Target, polyphosphate glucokinase from Actinomycetota: MLNDADAAGVAEVAFGAARGVKGTVIVLTLGTGIGSAVFTDGHLLTNTELGHLELDGHEAEKRASTKAKDDHELSWSHWARRVQKYLHHLEMLFSPELFVLGGGVSRKAEKFLPLIEGVRAEIVPAQLQNNAGIVGAGMAAAAAADDAG

Starting nanobody (both chains numbered sequentially): QVQLQESGGGLVQAGGSLRLSCAASGRTSSIRATGWYRQAPGKEREFVATITKYGYTLYADSVKGRFTISRDNAKNTVYLQMNSLKPEDTAVYYCAANLRKIGASYYRREESYNYWGQGTQVTVSS

Predicted structure:
């Protein structure tokens, strides 16, 4: 059984922004919290919870989620700096080839992605948007059936 | 090294369309971004559009909605589809490639691109 973040990540690897990417891909779903899905050469490391990473005494999702942006009425630039810090730390730990940013805010990627500095990995918005979780869950069920064989 | 060859330039009337091509050869698998720049007479070279290794696209405000950048990986070619052309789009258009792993904030910067084509002229008449 996959959580929603893993399901969204599976969809992006199969059909979306992470299709065919070699190396490590980190899919982050920005919403009420921060969901995470981590892949190596297309293989999912299930059940990661990278939104709980603590930076400066705070969980990252409490500072860089879309809810955090909305609750504190952060400007795009202020919020982008929080996302920047978070992605920089993940990059230091995982050396990803690609970050994929999902969630509703990803529709406005042009407002914040150009403001992120100090992150060398490519950052792209999720291609499948709100439907990625549903698509990914269906694919995971199909993959589990194949492995039973 | 990477070599870049632009083609598809020419003379077109205002309101018309052109499609520019940038064919890459050499170490093409190392390309992390391919962009288009243009330089009109008496002006500084300016950013037009870029497409990244994993498909993110960026456009200058002056061309957004009129120009579309795309890529055919099988042909190692990046395209710039230019619609609704205006006389102020007249310029030499240069293709440029970045091979360094750098952040998205740098793709609009000319110095991020290590390899450049020789340019192709686009002339839009009234």

All structures and binding effects below are computed, and would need experiments to confirm them.

## Step 1

Y54H in CDR2 and S105L in CDR3 make the modelled interaction much weaker than in the starting design, which remains the template. Binder Tyr54 lies against target Val21, Glu97, Leu98 and Glu122, hydrogen-bonding to both glutamates, while binder Ser105 bonds to the target's Ile116 backbone. The variant has no reliable pose, leaving the responsible substitution unclear.

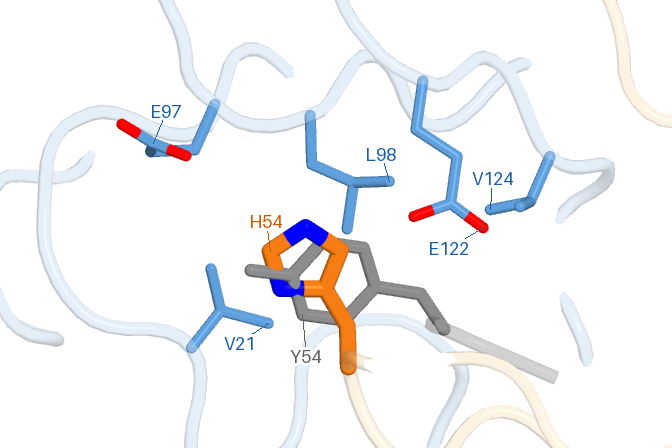
Y54H, with the old side chain gray, the new one orange, and target residues including Val21, Glu97 and Glu122 blue. Only one of the repeated predictions is pictured each time, with dashes for its possible hydrogen bonds; only those that persist from model to model count as bonds in the text.

## Step 2

K101R and G103S, both in CDR3, are predicted to boost binding and enter the template. Binder Arg101 keeps lysine's hydrogen bond to the target's Pro96 backbone and trades contacts with Arg120 and Ala121 for a salt bridge to Glu97. Where glycine only grazed the target, Ser103 meets target Glu117 and hydrogen-bonds to the Gly118 and Val119 backbone. Either set of new polar contacts could explain the gain.

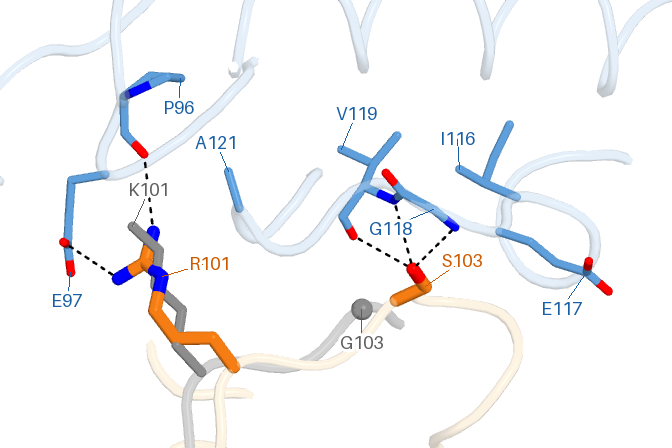
K101R and G103S beside target Pro96, Glu97, Glu117, Gly118 and Val119.

## Step 3

With Y54N and S103Y, the design greatly underperforms the template in silico. No dependable pose emerges. Asparagine probably cannot replace the aromatic packing of binder Tyr54, and tyrosine may be too large where binder Ser103 approaches the target backbone.

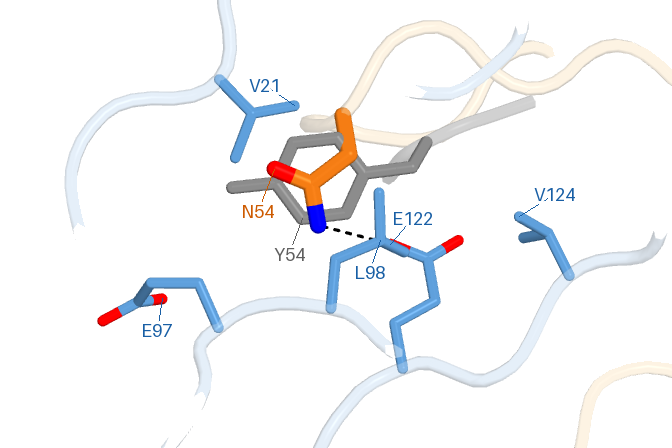
Y54N near target Val21, Glu97, Leu98 and Glu122.

## Step 4

The modelled interaction gets weaker with K53R in CDR2 plus I102P, S103G and A104P in CDR3. Binder Arg53 preserves the salt bridge to target Glu97, and position 102 stays in marginal contact. Binder Pro104 gains packing against target Leu113 and Ile123, as does binder Ser105 against target Glu117. However, removing the serine at 103 costs its hydrogen bonds, which may outweigh those additions.

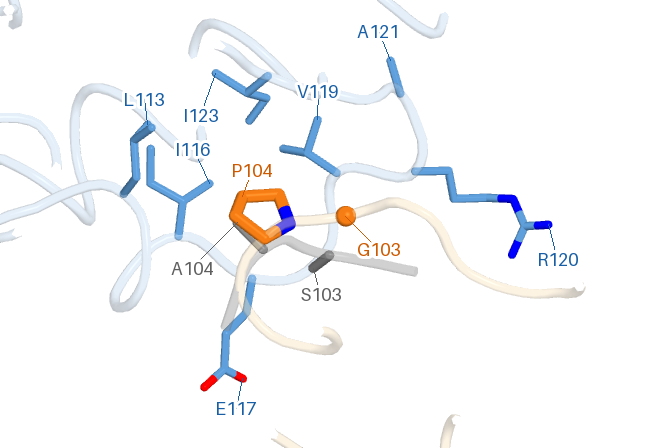
S103G and A104P with target Leu113, Glu117, Val119 and Ile123.

## Step 5

A variant carrying only K53R and A104P outperforms the template in silico and replaces it. Binder Arg53 again pairs with target Glu97, while Pro104 nestles against target Ile116 and Ile123, plausibly covering this hydrophobic patch better than the loosely touching alanine. Neither substitution is isolated, but the comparison implicates I102P, S103G or both in the previous loss.

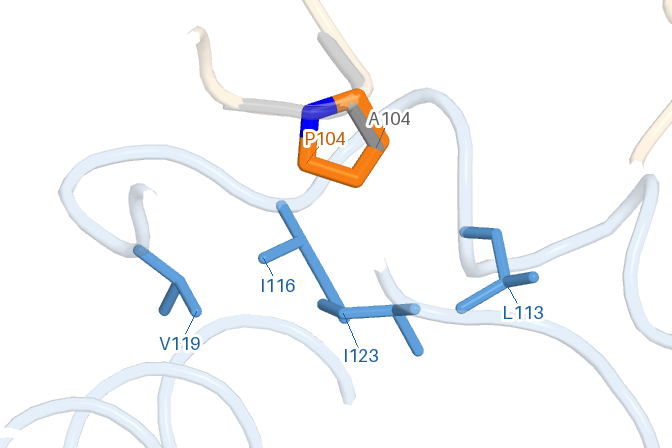
A104P among target Leu113, Ile116, Val119 and Ile123.

## Step 6

R32H in CDR1, together with the reversion R53K, is predicted to diminish binding sharply. Both template arginines form salt bridges with target Glu97, whereas the variant cannot be placed with confidence. Lysine at 53 made that bridge earlier, so the mostly uncharged histidine is the likelier cause.

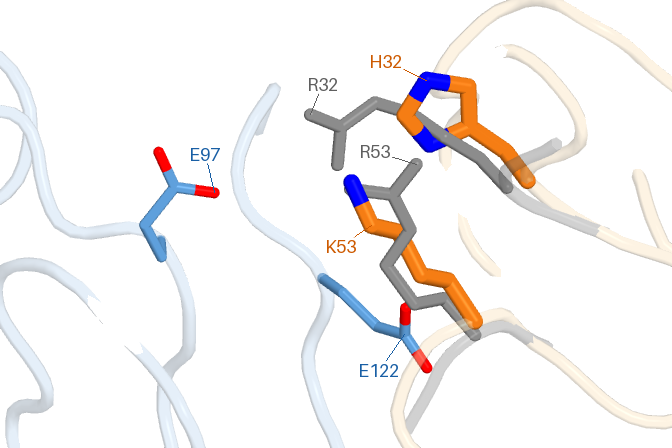
R32H and R53K near target Glu97 and Glu122.

## Step 7

Combining R101Y and S103A in CDR3 leaves the modelled interaction far weaker. Binder Tyr101 packs along target Val119, Arg120 and Ala121 and bonds to their backbone, but forfeits the Glu97 salt bridge. Binder Ala103 still touches target Glu117, without serine's hydrogen bonds. The binder also loses its Arg32 salt bridge and the Pro104 contact with target Ile116, suggesting that tyrosine's new contacts cannot compensate for a disrupted network.

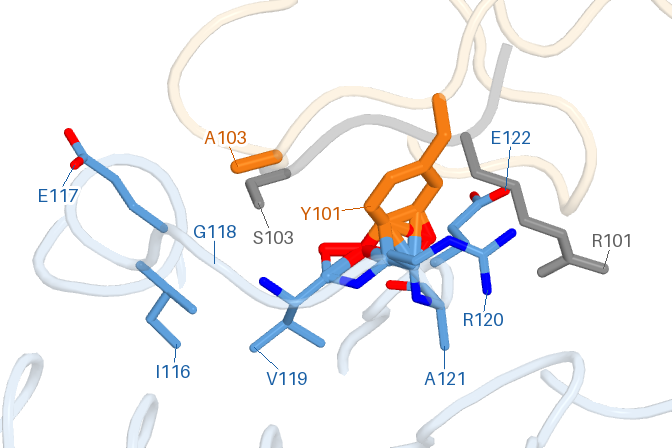
R101Y and S103A along the target stretch from Ile116 to Glu122.

## Step 8

Y54D with S103N underperforms in silico by a wide margin, yielding no trustworthy pose. Aspartate would replace the binder's aromatic ring with a negative charge near target Glu97 and Glu122, where repulsion is plausible. Asparagine can hydrogen-bond, but may not fit where binder Ser103 does.

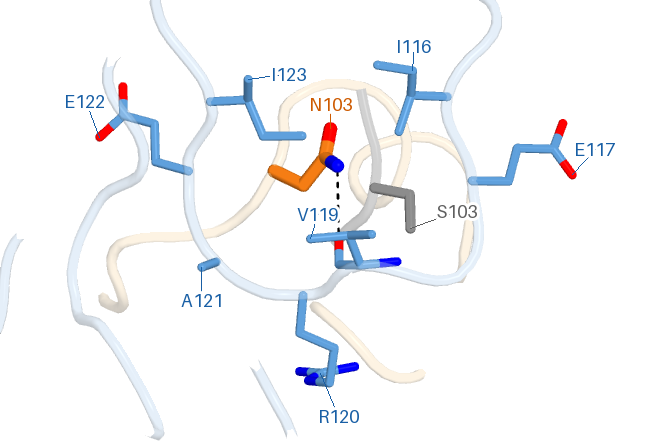
S103N near target Ile116, Glu117, Val119 and Arg120.

## Step 9

Predicted binding diminishes steeply with T52N in CDR2 and S105W in CDR3. In the template, Thr52 packs and hydrogen-bonds with target Glu122, and Ser105 bonds to the target's Ile116 backbone. The variant's placement is uncertain, but asparagine's different shape or tryptophan's bulk could disturb these close contacts.

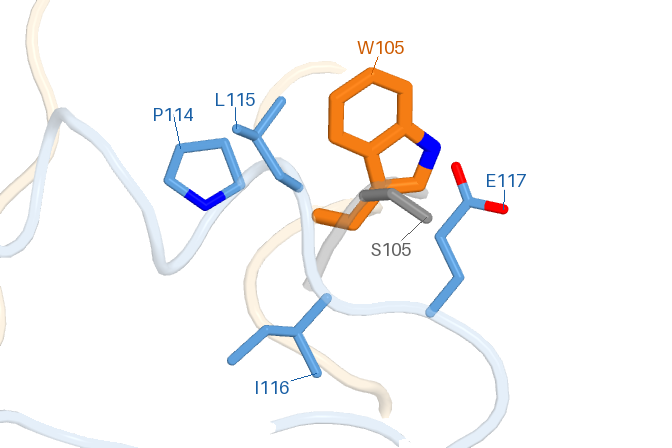
S105W beside target Pro114, Leu115, Ile116 and Glu117.

## Step 10

The CDR2 pair Y54D and L58H gives a much weaker modelled interaction, with no convincing pose. Binder Leu58 only brushes target Pro114, so replacing the extensively engaged Tyr54 with an acid seems the larger liability.

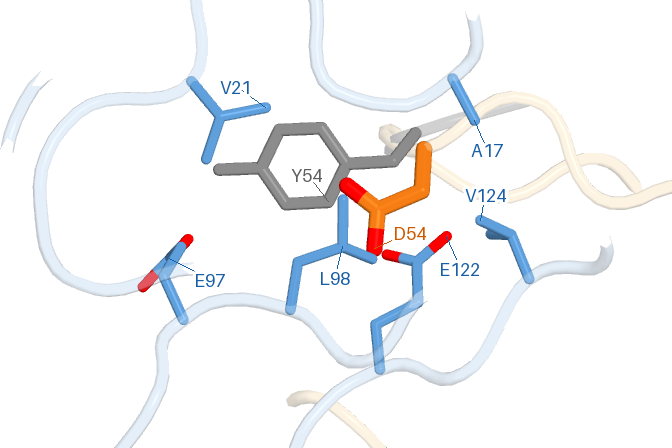
Y54D, with the variant overlaid on the template's pose, near target Val21, Glu97, Leu98 and Glu122.

## Step 11

R32Y in CDR1 with N98S, S103G and E110P in CDR3 is predicted to diminish binding severely. No pose is well supported, but the substitutions remove the binder's Arg32 charge and Ser103 hydroxyl, both suited to their target partners. Binder Asn98 and Glu110 lack persistent target contacts, making them less obvious causes.

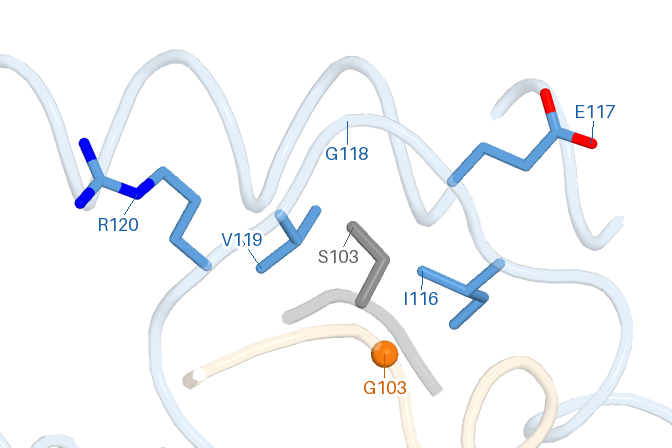
S103G, with the variant overlaid on the template's pose, beside target Glu117, Gly118 and Val119.

## Step 12

T52I in CDR2 and Y107P in CDR3 together underperform markedly in silico, and the binding geometry is unresolved. Isoleucine lacks the hydroxyl that binder Thr52 can offer target Glu122. Binder Tyr107 only skims that glutamate, although proline could reshape its loop.

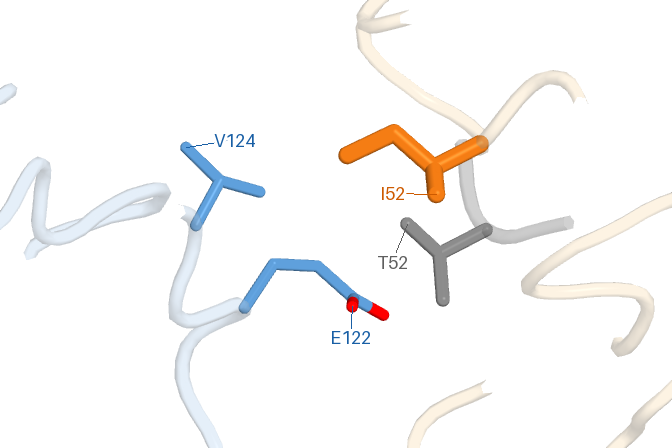
T52I beside target Glu122 and Val124.

## Step 13

With A33L in CDR1 and R100E, Y106E and E110P in CDR3, the modelled interaction gets stronger, and all four join the template. None of these positions holds a stable target contact before or after. Binder Arg53 gains a backbone hydrogen bond to target Glu122, perhaps through a loop adjustment, but the contacts do not otherwise explain the improvement.

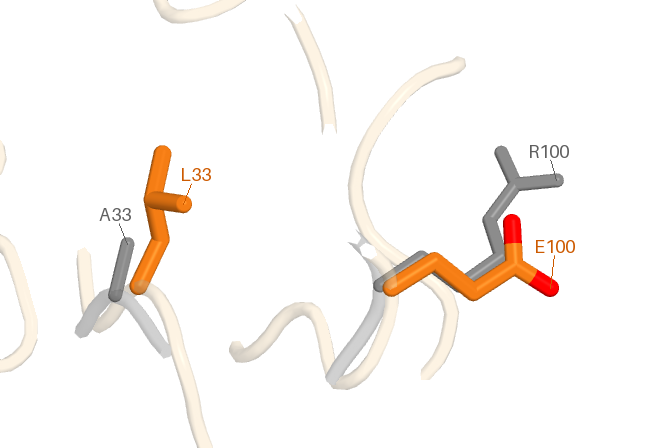
A33L and R100E, with no target residue near enough to draw.

## Step 14

Y54K and S105R are predicted to diminish binding greatly. Binder Lys54 retains tyrosine's contacts with target Val21, Leu98 and Glu122, but not Glu97. Binder Arg105 keeps the backbone-to-backbone bond with target Ile116 and reaches Glu117, while losing serine's other hydrogen bond. Binder Arg32 and Arg53 both lose their salt bridges, and Arg53 its backbone bond. Extra positive charge thus appears insufficient, even beside an acidic site.

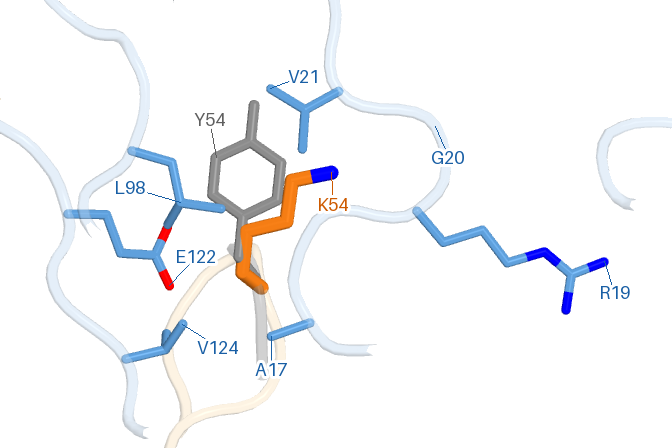
Y54K near target Val21, Leu98, Glu122 and Val124.

## Step 15

The CDR2 substitutions R53T and L58I underperform the template in silico. Binder Thr53 keeps the backbone bond to target Glu122 but cannot form the Glu97 salt bridge. Binder Ile58 loses the packing that Leu58 now makes with target Pro114. Either loss could matter, and a new contact between binder Tyr56 and target Val124 apparently does not offset them.

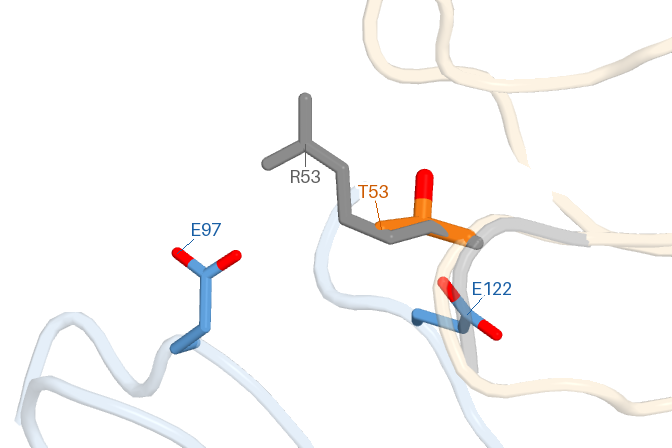
R53T near target Glu97 and Glu122.

## Step 16

P104V and Y107R in CDR3 weaken the modelled interaction considerably, leaving no credible pose. Valine is hydrophobic but lacks the ring that may hold binder Pro104 against target Ile116 and Ile123. Arginine replaces a tyrosine with little target contact, and its effect cannot be separated.

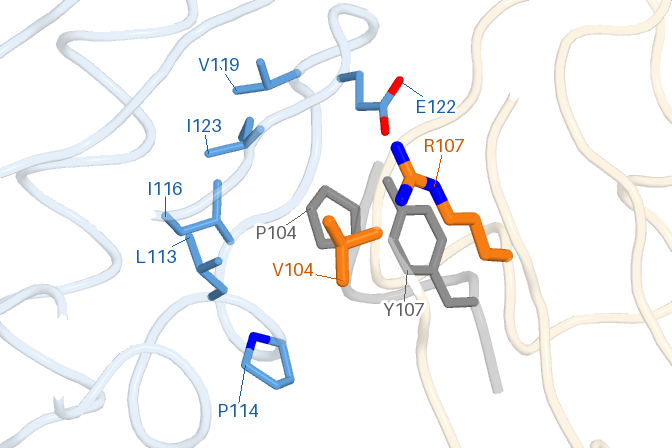
P104V and Y107R with target Leu113, Ile116, Glu122 and Ile123.

## The resulting design

The best design comes from step 13 and far outperforms the start in silico. It carries A33L, K53R, R100E, K101R, G103S, A104P, Y106E and E110P.

Final sequence: QVQLQESGGGLVQAGGSLRLSCAASGRTSSIRLTGWYRQAPGKEREFVATITRYGYTLYADSVKGRFTISRDNAKNTVYLQMNSLKPEDTAVYYCAANLERISPSEYRRPESYNYWGQGTQVTVSS

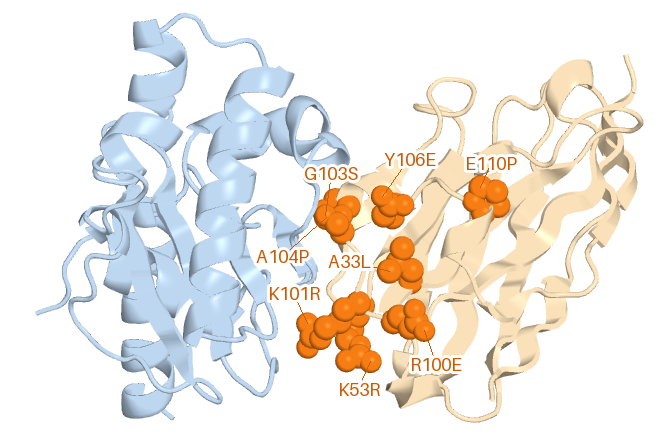
The final complex, with the target pale blue, the binder pale orange and side chains that differ from the start as orange spheres.

Because every step changes several residues, preferences at individual positions are inferences. The predictions favor positive side chains around target Glu97, supplied by binder Arg32, Arg53 and Arg101. They also favor tyrosine at binder position 54, combining hydrophobic packing with hydrogen bonding, and threonine at 52 against target Glu122. In CDR3, small hydroxyl-bearing serines at 103 and 105 suit the target backbone from Ile116 to Val119, with proline between them covering target Ile116 and Ile123.

The remaining modelled contacts pair binder Tyr56 with target Leu113 and Pro125, binder Leu58 with target Pro114, and framework Lys64 with target Glu110, although positions 56 and 64 are never varied. The predictions disfavor designs that neutralize the binder's arginine cluster, swap Tyr54 for smaller polar or charged residues, or give up the compact hydroxyl side chains at 52, 103 and 105.